Engineer: The target is kinesin light chain from Rotaria: MGDYSKALEFYEKSLKIKENALPSNHPSLANSYNNIGAVYNYMGDYSKALEFYEKSHKIYEKALPPNHPHLATSYNNIGQVYNNMGDYSKALEFYEKALSIWQKSLPPSHPHIQSVRNAIDNVRKKM

The starting nanobody, numbered sequentially, is: QVQLVESGGGLVQPGRSLRLSCAASGYIFSFIDMAWYRQAPGKQRELVASIESDGSTEYADSVKGRFTISRDNGKNTVYLQMNSLKPEDTAVYYCNVGYKLYWGQGTQVTVSS

Modelled complex:
Amino acid sequence: MGDYSKALEFYEKSLKIKENALPSNHPSLANSYNNIGAVYNYMGDYSKALEFYEKSHKIYEKALPPNHPHLATSYNNIGQVYNNMGDYSKALEFYEKALSIWQKSLPPSHPHIQSVRNAIDNVRKKM
Amino acid sequence: QVQLVESGGGLVQPGRSLRLSCAASGYIFSFIDMAWYRQAPGKQRELVASIESDGSTEYADSVKGRFTISRDNGKNTVYLQMNSLKPEDTAVYYCNVGYKLYWGQGTQVTVSS
Repeated sequence: MGDYSKALEFYEKSLKIKENALPSNHPSLANSYNNIGAVYNYMGDYSKALEFYEKSHKIYEKALPPNHPHLATSYNNIGQVYNNMGDYSKALEFYEKALSIWQKSLPPSHPHIQSVRNAIDNVRKKM
Repeated sequence: QVQLVESGGGLVQPGRSLRLSCAASGYIFSFIDMAWYRQAPGKQRELVASIESDGSTEYADSVKGRFTISRDNGKNTVYLQMNSLKPEDTAVYYCNVGYKLYWGQGTQVTVSS
């Protein structure tokens, strides 16, 4: 199926190019950090996943309006990592932040809203 | 788990158009690179078009000006609009997420008179 090592190699090379060309708070860096975080999450390296997702989120917080749907996406991604780590209190906190933003910015039937509601329900069962 | 579902393939005459869709479930793809690849019989799978999370795109030379990749931030979906189809576009088209990490099952596009 996928080769996580090759995906990381690609994204890390892209990140190095962007870091040399862009200021440290540039949104294009946040995209790179998010992609790297996603690969680590699917590999099961949750410590690294959080490191990169949090770098991504900090840039987006400064660059985007408070209720921008991409902020909700970022919160949801962090919640997924905490859920995978078994920190259900933190997972719930971040999922609920994502849901709050998406309810304000997306149609009620949107798949993201349904997905995060399911994630919240599942986390609550584990608590 | 990531699940990718392609749709929109079919049999069409040369010069016609098709629009492929790929719906992603199980995670938020707006922060992950997405791409369409294709594989003709007896050939290796090749990149057709890619789109980064910031919306920047890249196209294979053979499809530039005819195909357009786009993503819908509101629907967690990536599209490939294929105009002016030619017989050499005949292939199975695969949705891809995460630079070759996750693949859909593929949808057949056949361009034949």

Analyst: All structures and outcomes here are computed predictions, with no binding measurements behind them.

Engineer: In the first round, how does D54P in the binder's CDR2 change predicted affinity?

Analyst: Predicted affinity rises, and D54P is kept. The aspartate only grazes target S28 and N31, and the proline makes no lasting contact. The binder shifts, moving its F31 from target H70 and T73 toward A38 and V39, while its S30 gains a backbone hydrogen bond to target N34. Proline restricts the backbone, so the benefit may come from loop shape.

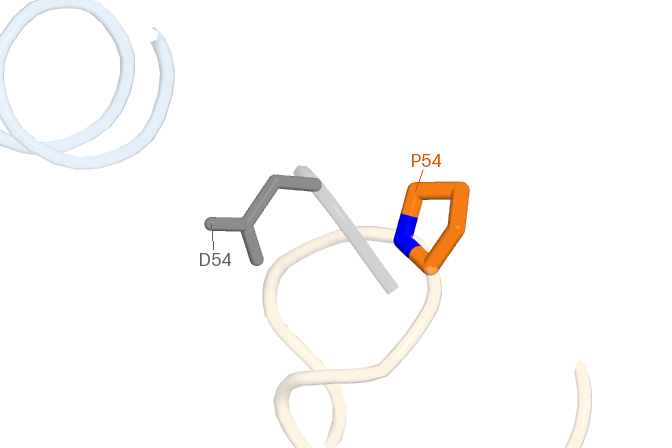
D54P, with the old binder laid onto the new pose, shows the old side chain in gray and the new in orange, with no target residue (blue in close-ups) near enough to draw. Dashes in these pictures mark polar contacts in a single prediction; the text goes by what most predictions agree on, which may be fewer bonds.

Engineer: Is weaker binding predicted with F29N in CDR1 and G98Y in CDR3?

Analyst: Yes, predicted binding is much weaker, so neither is kept. Binder F29 lay against target N76, W102 and H112, and G98 skimmed target A7 and Y11. The variant has no reliable predicted placement. Tyrosine may crowd the space beside those helical residues, but the mutations can't be judged separately.

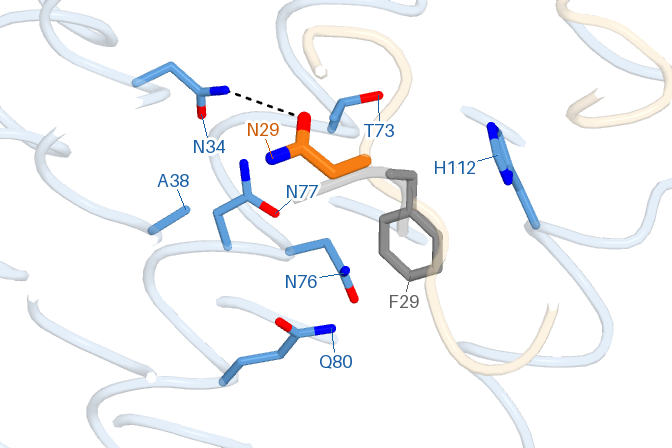
F29N is shown with target N34, N76, N77 and H112.

Engineer: Should I prioritize S30H, F31N and I32L in CDR1, with Y102F in CDR3?

Analyst: No, predicted binding falls sharply. Binder S30 hydrogen-bonded to target N34, N77 and Q80, F31 rested against N35, A38, V39 and Y42, and I32 against N31 and N34. Binder Y102 was peripheral. No convincing complex emerges, perhaps because so much of CDR1's contact surface changes together.

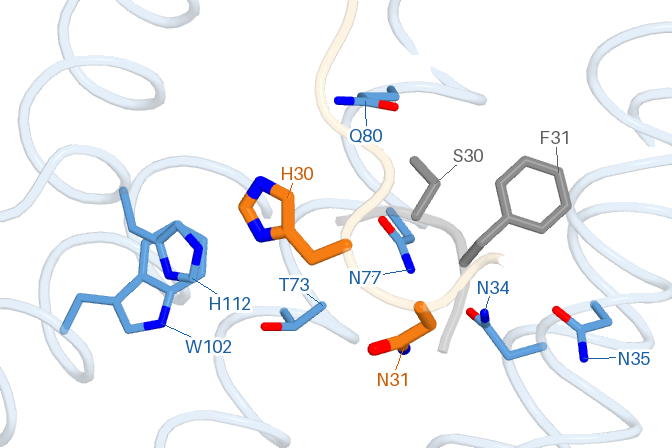
F31N and S30H appear with target N34, N35, N77 and Q80.

Engineer: Do D33Y in CDR1 and L101K in CDR3 reduce predicted affinity?

Analyst: Yes, predicted affinity drops steeply, and the binder's position becomes uncertain. Its D33 hydrogen-bonded to target Y11 and N35, while its L101 covered target G2, D3 and Y4. A bulky ring may disrupt the polar site, and lysine may be a poor substitute for hydrophobic packing.

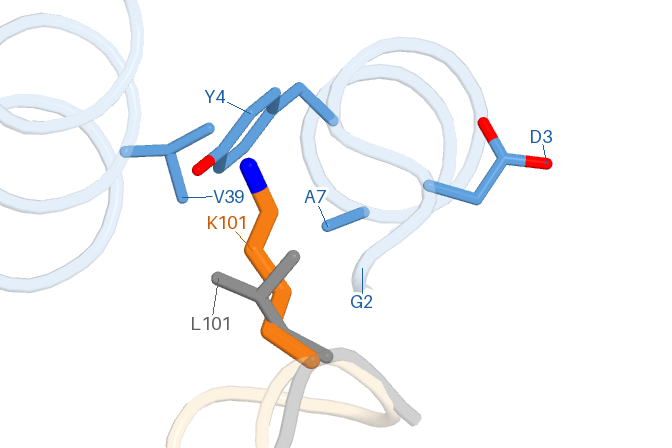
L101K, laid onto the earlier pose, is shown with target G2, D3 and Y4.

Engineer: What happens to predicted affinity with F29N, F31L, G98L and Y102F?

Analyst: It rises, making this the best design so far. The binder shifts, and its residue 29 trades aromatic packing for hydrogen bonds to target N34 and N77. Binder L31 sits against target Y60, H70 and T73, while L98 takes over much of F31's former patch, touching target Y11, N35, V39 and Y42. Binder F102 leans on target Y42.

No single mutation can claim the gain. F29N and Y102F both appeared in losing combinations earlier, so a failed group doesn't rule out its members.

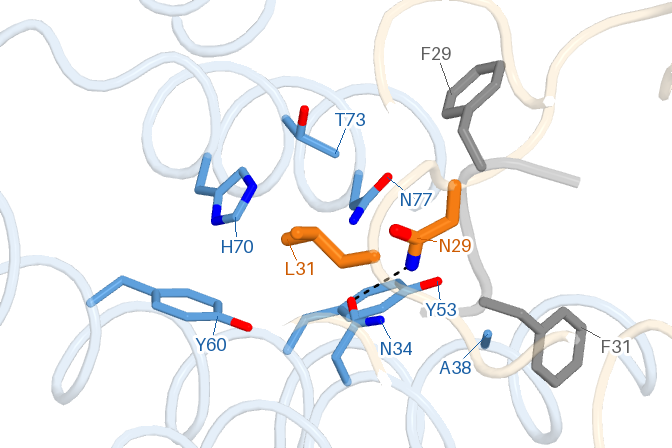
F31L and F29N, with the old binder laid onto the new pose, appear with target N34, Y60, H70, T73 and N77.

Engineer: Is D33N with F102Y expected to bind less well than that design?

Analyst: Yes, far weaker binding is expected. Binder N33 retains the hydrogen bonds to target Y11 and N35, though it packs less closely. Binder Y102 still meets target Y42 and adds a hydrogen bond to Y4. The contacts don't explain so large a loss, although aspartate's charge may matter.

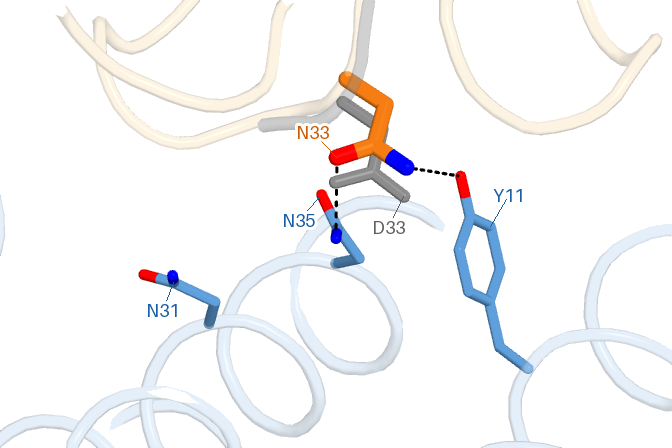
D33N is shown with target Y11, N31 and N35.

Engineer: Is N29H with Y99M in CDR3 worth prioritizing?

Analyst: No, predicted binding falls a long way. Histidine keeps the hydrogen bond to target N77 but loses the one to N34. Methionine touches target F10 and Y11 as tyrosine did, without the backbone hydrogen bond to Y11. Either loss could contribute.

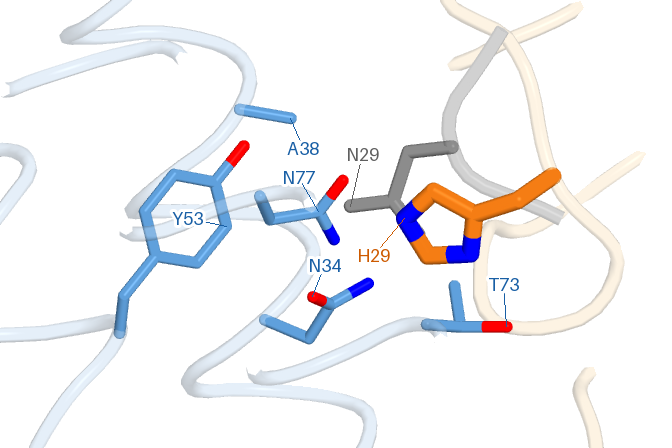
N29H appears with target N34, T73 and N77.

Engineer: Do N29Y, L31F, P54D and L98G together lower predicted affinity?

Analyst: Yes, greatly, in the prediction. Binder Y29 rests on target N76 instead of bonding to N34 and N77, and F31 keeps only target T73. Binder D54 has less contact with target N31 than proline had, and G98 vacates the hydrophobic patch. The binder moves, and its D33 loses the bond to target Y11. Restoring starting residues seems to undo the fit, though their shares are unclear.

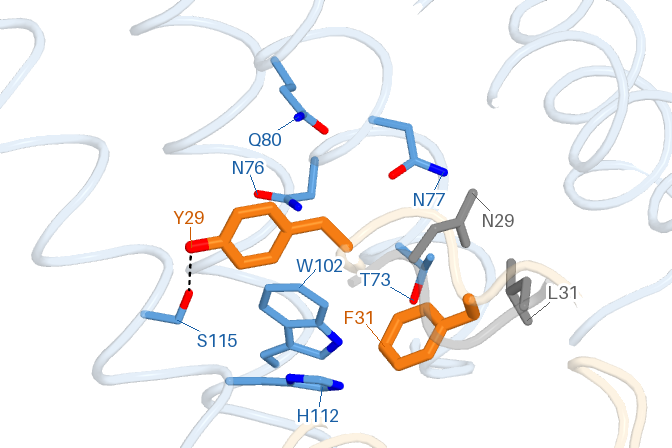
L31F and N29Y are shown with target T73, N76 and N77.

Engineer: How does predicted affinity respond to L101I and F102Y?

Analyst: It falls, so both are dropped. Isoleucine keeps target Y4 and V39 and exchanges D3 for A7, while tyrosine meets target Y42 as phenylalanine did. Binder D33 loses its hold on target Y11, which may matter more than these local changes.

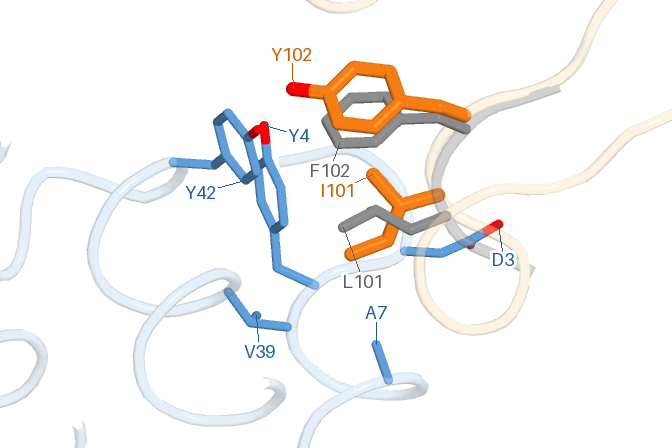
L101I and F102Y appear with target Y4, A7, V39 and Y42.

Engineer: Is weaker binding expected from Y27L and D33N in CDR1, S53G in CDR2 and L98Q in CDR3?

Analyst: Yes, much weaker binding is predicted. Binder Y27 hydrogen-bonded to target N76 and N77, whereas leucine finds no stable partner. Binder N33 bonds to target N31 in place of Y11, and G53 preserves the backbone bond to N31. Binder Q98 bonds to target Y11 but gives up N35 and V39, suggesting that a polar side chain fills this patch less well.

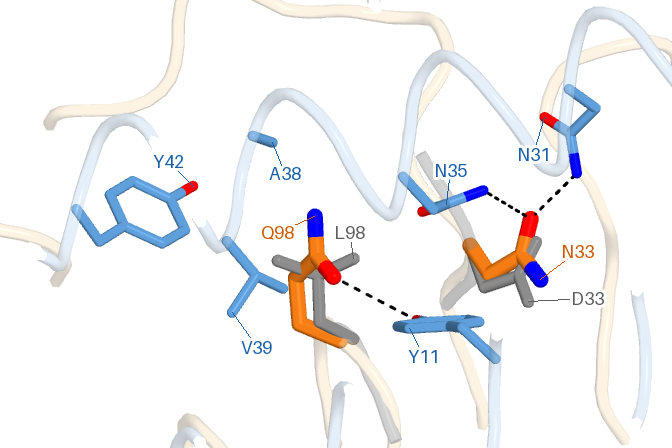
L98Q and D33N are shown with target Y11, N35, V39 and Y42.

Engineer: Should I prioritize D33G on its own?

Analyst: No, predicted binding falls. The aspartate's hydrogen bonds and packing with target Y11 and N35 vanish, leaving glycine just brushing N35. As a lone mutation, this shows that binder D33 contributes, probably by anchoring CDR1 to those polar side chains.

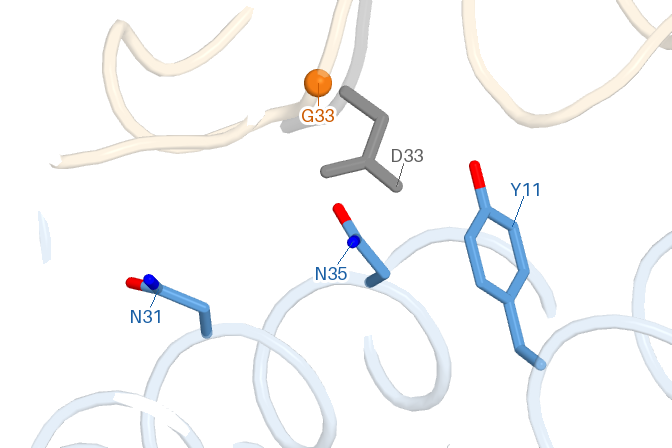
D33G appears with target Y11, N31 and N35.

Engineer: Does Y99I reduce predicted affinity?

Analyst: No, predicted affinity stays about level, and the best design so far keeps its tyrosine. Isoleucine preserves both the packing against target F10 and Y11 and the backbone bond to Y11, so the ring appears dispensable. Binder E52 loses its salt bridge to target K18, with no evident net cost.

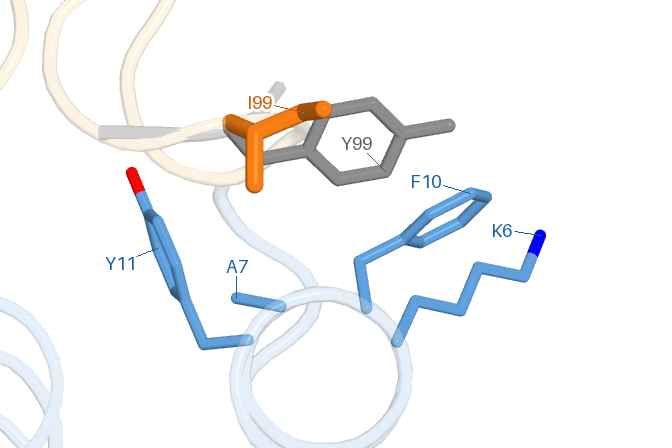
Y99I is shown with target F10 and Y11.

Engineer: Describe the change in predicted affinity from E52F in CDR2 with L98F, Y99R and L101T.

Analyst: It falls sharply. Binder F52 cannot form the salt bridge to target K18, and F98 retains target V39 and Y42 but leaves Y11 and N35. Binder R99 lacks the backbone bond to target Y11, and T101 loses target Y4 and V39. Binder D33 also separates from Y11, so weakened contact around that target tyrosine is a plausible cause.

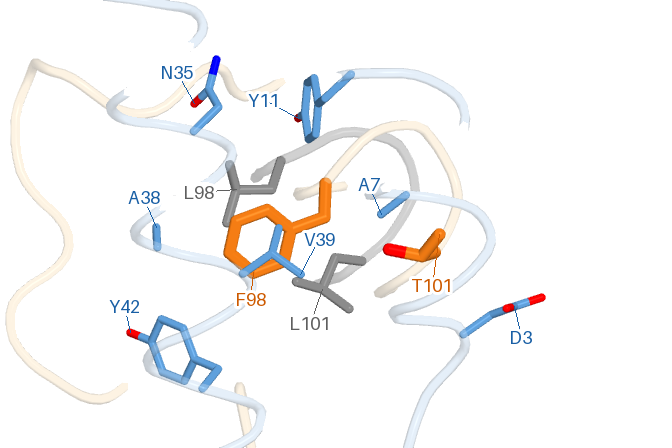
L98F and L101T appear with target A7, Y11, V39 and Y42.

Engineer: Is N29F alone expected to weaken binding?

Analyst: Yes, a large loss is expected, with no dependable binding geometry. Phenylalanine cannot reproduce the asparagine's hydrogen bonds to target N34 and N77. The starting design accommodated F29, so the need for a small polar residue probably belongs to the shifted arrangement.

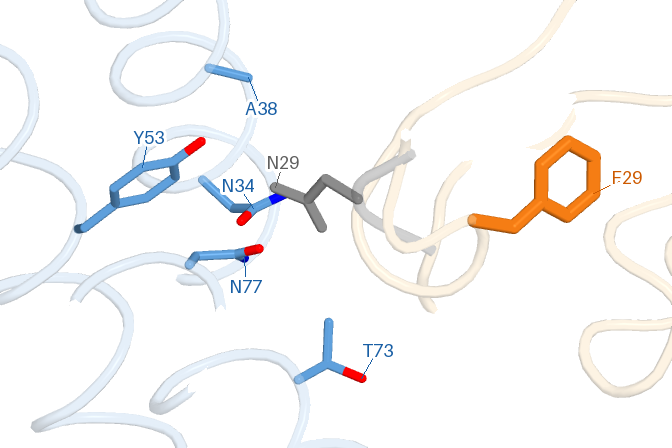
N29F, laid onto the earlier pose, is shown with target N34, T73 and N77.

Engineer: Should a variant with S30Q, D33S, E52R and Y99N be a priority?

Analyst: No, predicted binding is far weaker and its placement unresolved. Binder S30 was only lightly engaged, but D33 bonded to target Y11 and N35, E52 paired with K18, and Y99 covered F10 and Y11. Shortening the anchor, putting a positive charge near lysine and removing hydrophobic cover could each hurt.

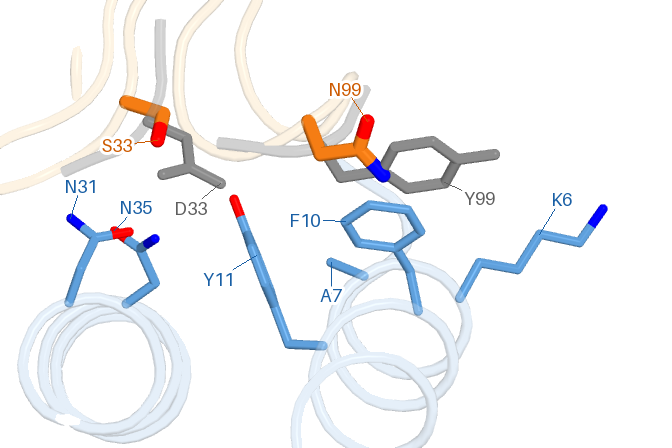
Y99N and D33S appear with target F10, Y11 and N35.

Engineer: Do Y27L, D33Y, Y99W and L101R cut predicted affinity?

Analyst: Yes, the predicted drop is large, and no trustworthy complex forms. The binder gives up the side chains that bonded to target N76 and N77, and to Y11 and N35. Tryptophan adds bulk where tyrosine met target F10, and arginine brings charge where leucine met Y4 and V39. The causes can't be separated.

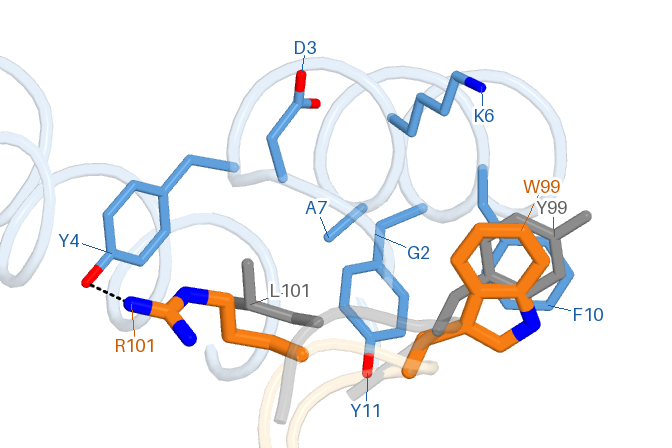
Y99W and L101R are shown with target Y4, F10 and Y11.

Engineer: What do I28T and I32L, both in CDR1, do to predicted affinity?

Analyst: It rises, and both are carried forward. Binder I28 had no persistent contact, whereas threonine hydrogen-bonds to target N76 and Q80 and touches H112. Residue 32 of the binder stays only loosely engaged, and L31 loses its backbone bond to target N34. Threonine's hydroxyl is the likelier source of the gain, though it isn't tested alone.

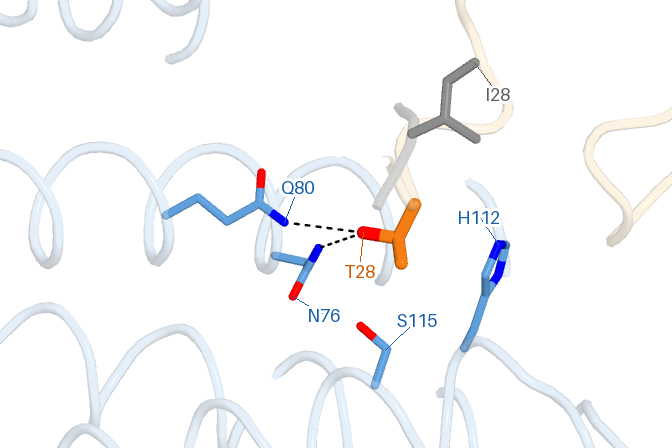
I28T appears with target N76, Q80 and H112.

Engineer: Is weaker binding predicted after adding S30D and L101V?

Analyst: No, stronger binding is predicted, and both stay. Serine only skirted target T73 and H112, while aspartate hydrogen-bonds to T73 and presses against H112. Valine keeps target Y4 but loses leucine's contact with G2, including a backbone hydrogen bond, and binder L98 gains target A38. The new polar contact may drive the improvement, but the pair isn't separated.

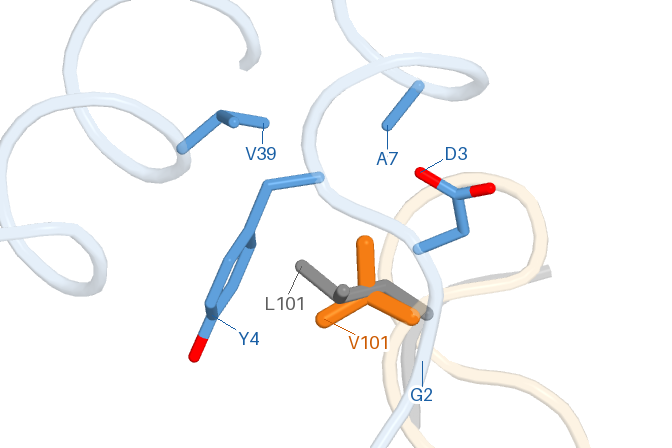
L101V is shown with target G2, Y4 and V39.

Engineer: Which design is best overall?

Analyst: That last one, with a confidently modelled interface and far better predicted binding than the start. It carries I28T, F29N, S30D, F31L, I32L, D54P, G98L, L101V and Y102F: QVQLVESGGGLVQPGRSLRLSCAASGYTNDLLDMAWYRQAPGKQRELVASIESPGSTEYADSVKGRFTISRDNGKNTVYLQMNSLKPEDTAVYYCNVLYKVFWGQGTQVTVSS

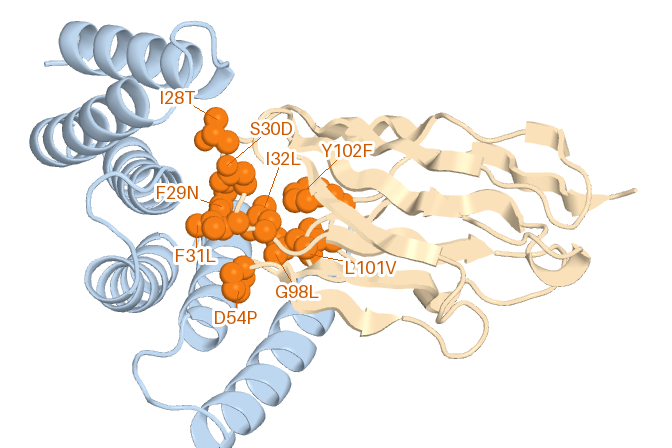
The final complex shows the target in pale blue, the binder in pale orange and the changed side chains as orange spheres.

Engineer: What does this target want from a binder?

Analyst: The predictions favor compact polar side chains in CDR1 facing the target's asparagine-rich helices. Binder N29, bonding to target N34 and N77, and D33, bonding to Y11 and N35, have the clearest support. Binder T28 and D30 extend that network to target N76, Q80 and T73. In CDR2, proline is favored at 54, probably for shape.

They also favor moderately sized hydrophobic residues, with binder L31 against target Y60, H70 and T73, and L98 across Y11, A38, V39 and Y42. Binder position 99 accepts tyrosine or isoleucine beside target F10, while V101 and F102 cover target Y4 and Y42.

In this arrangement, the predictions argue against rings at binder 29 and against replacing D33. More tentatively, since the evidence comes from combinations, they disfavor aromatic or polar residues at 98, positive charges at 99 or 101, and tyrosine at 102.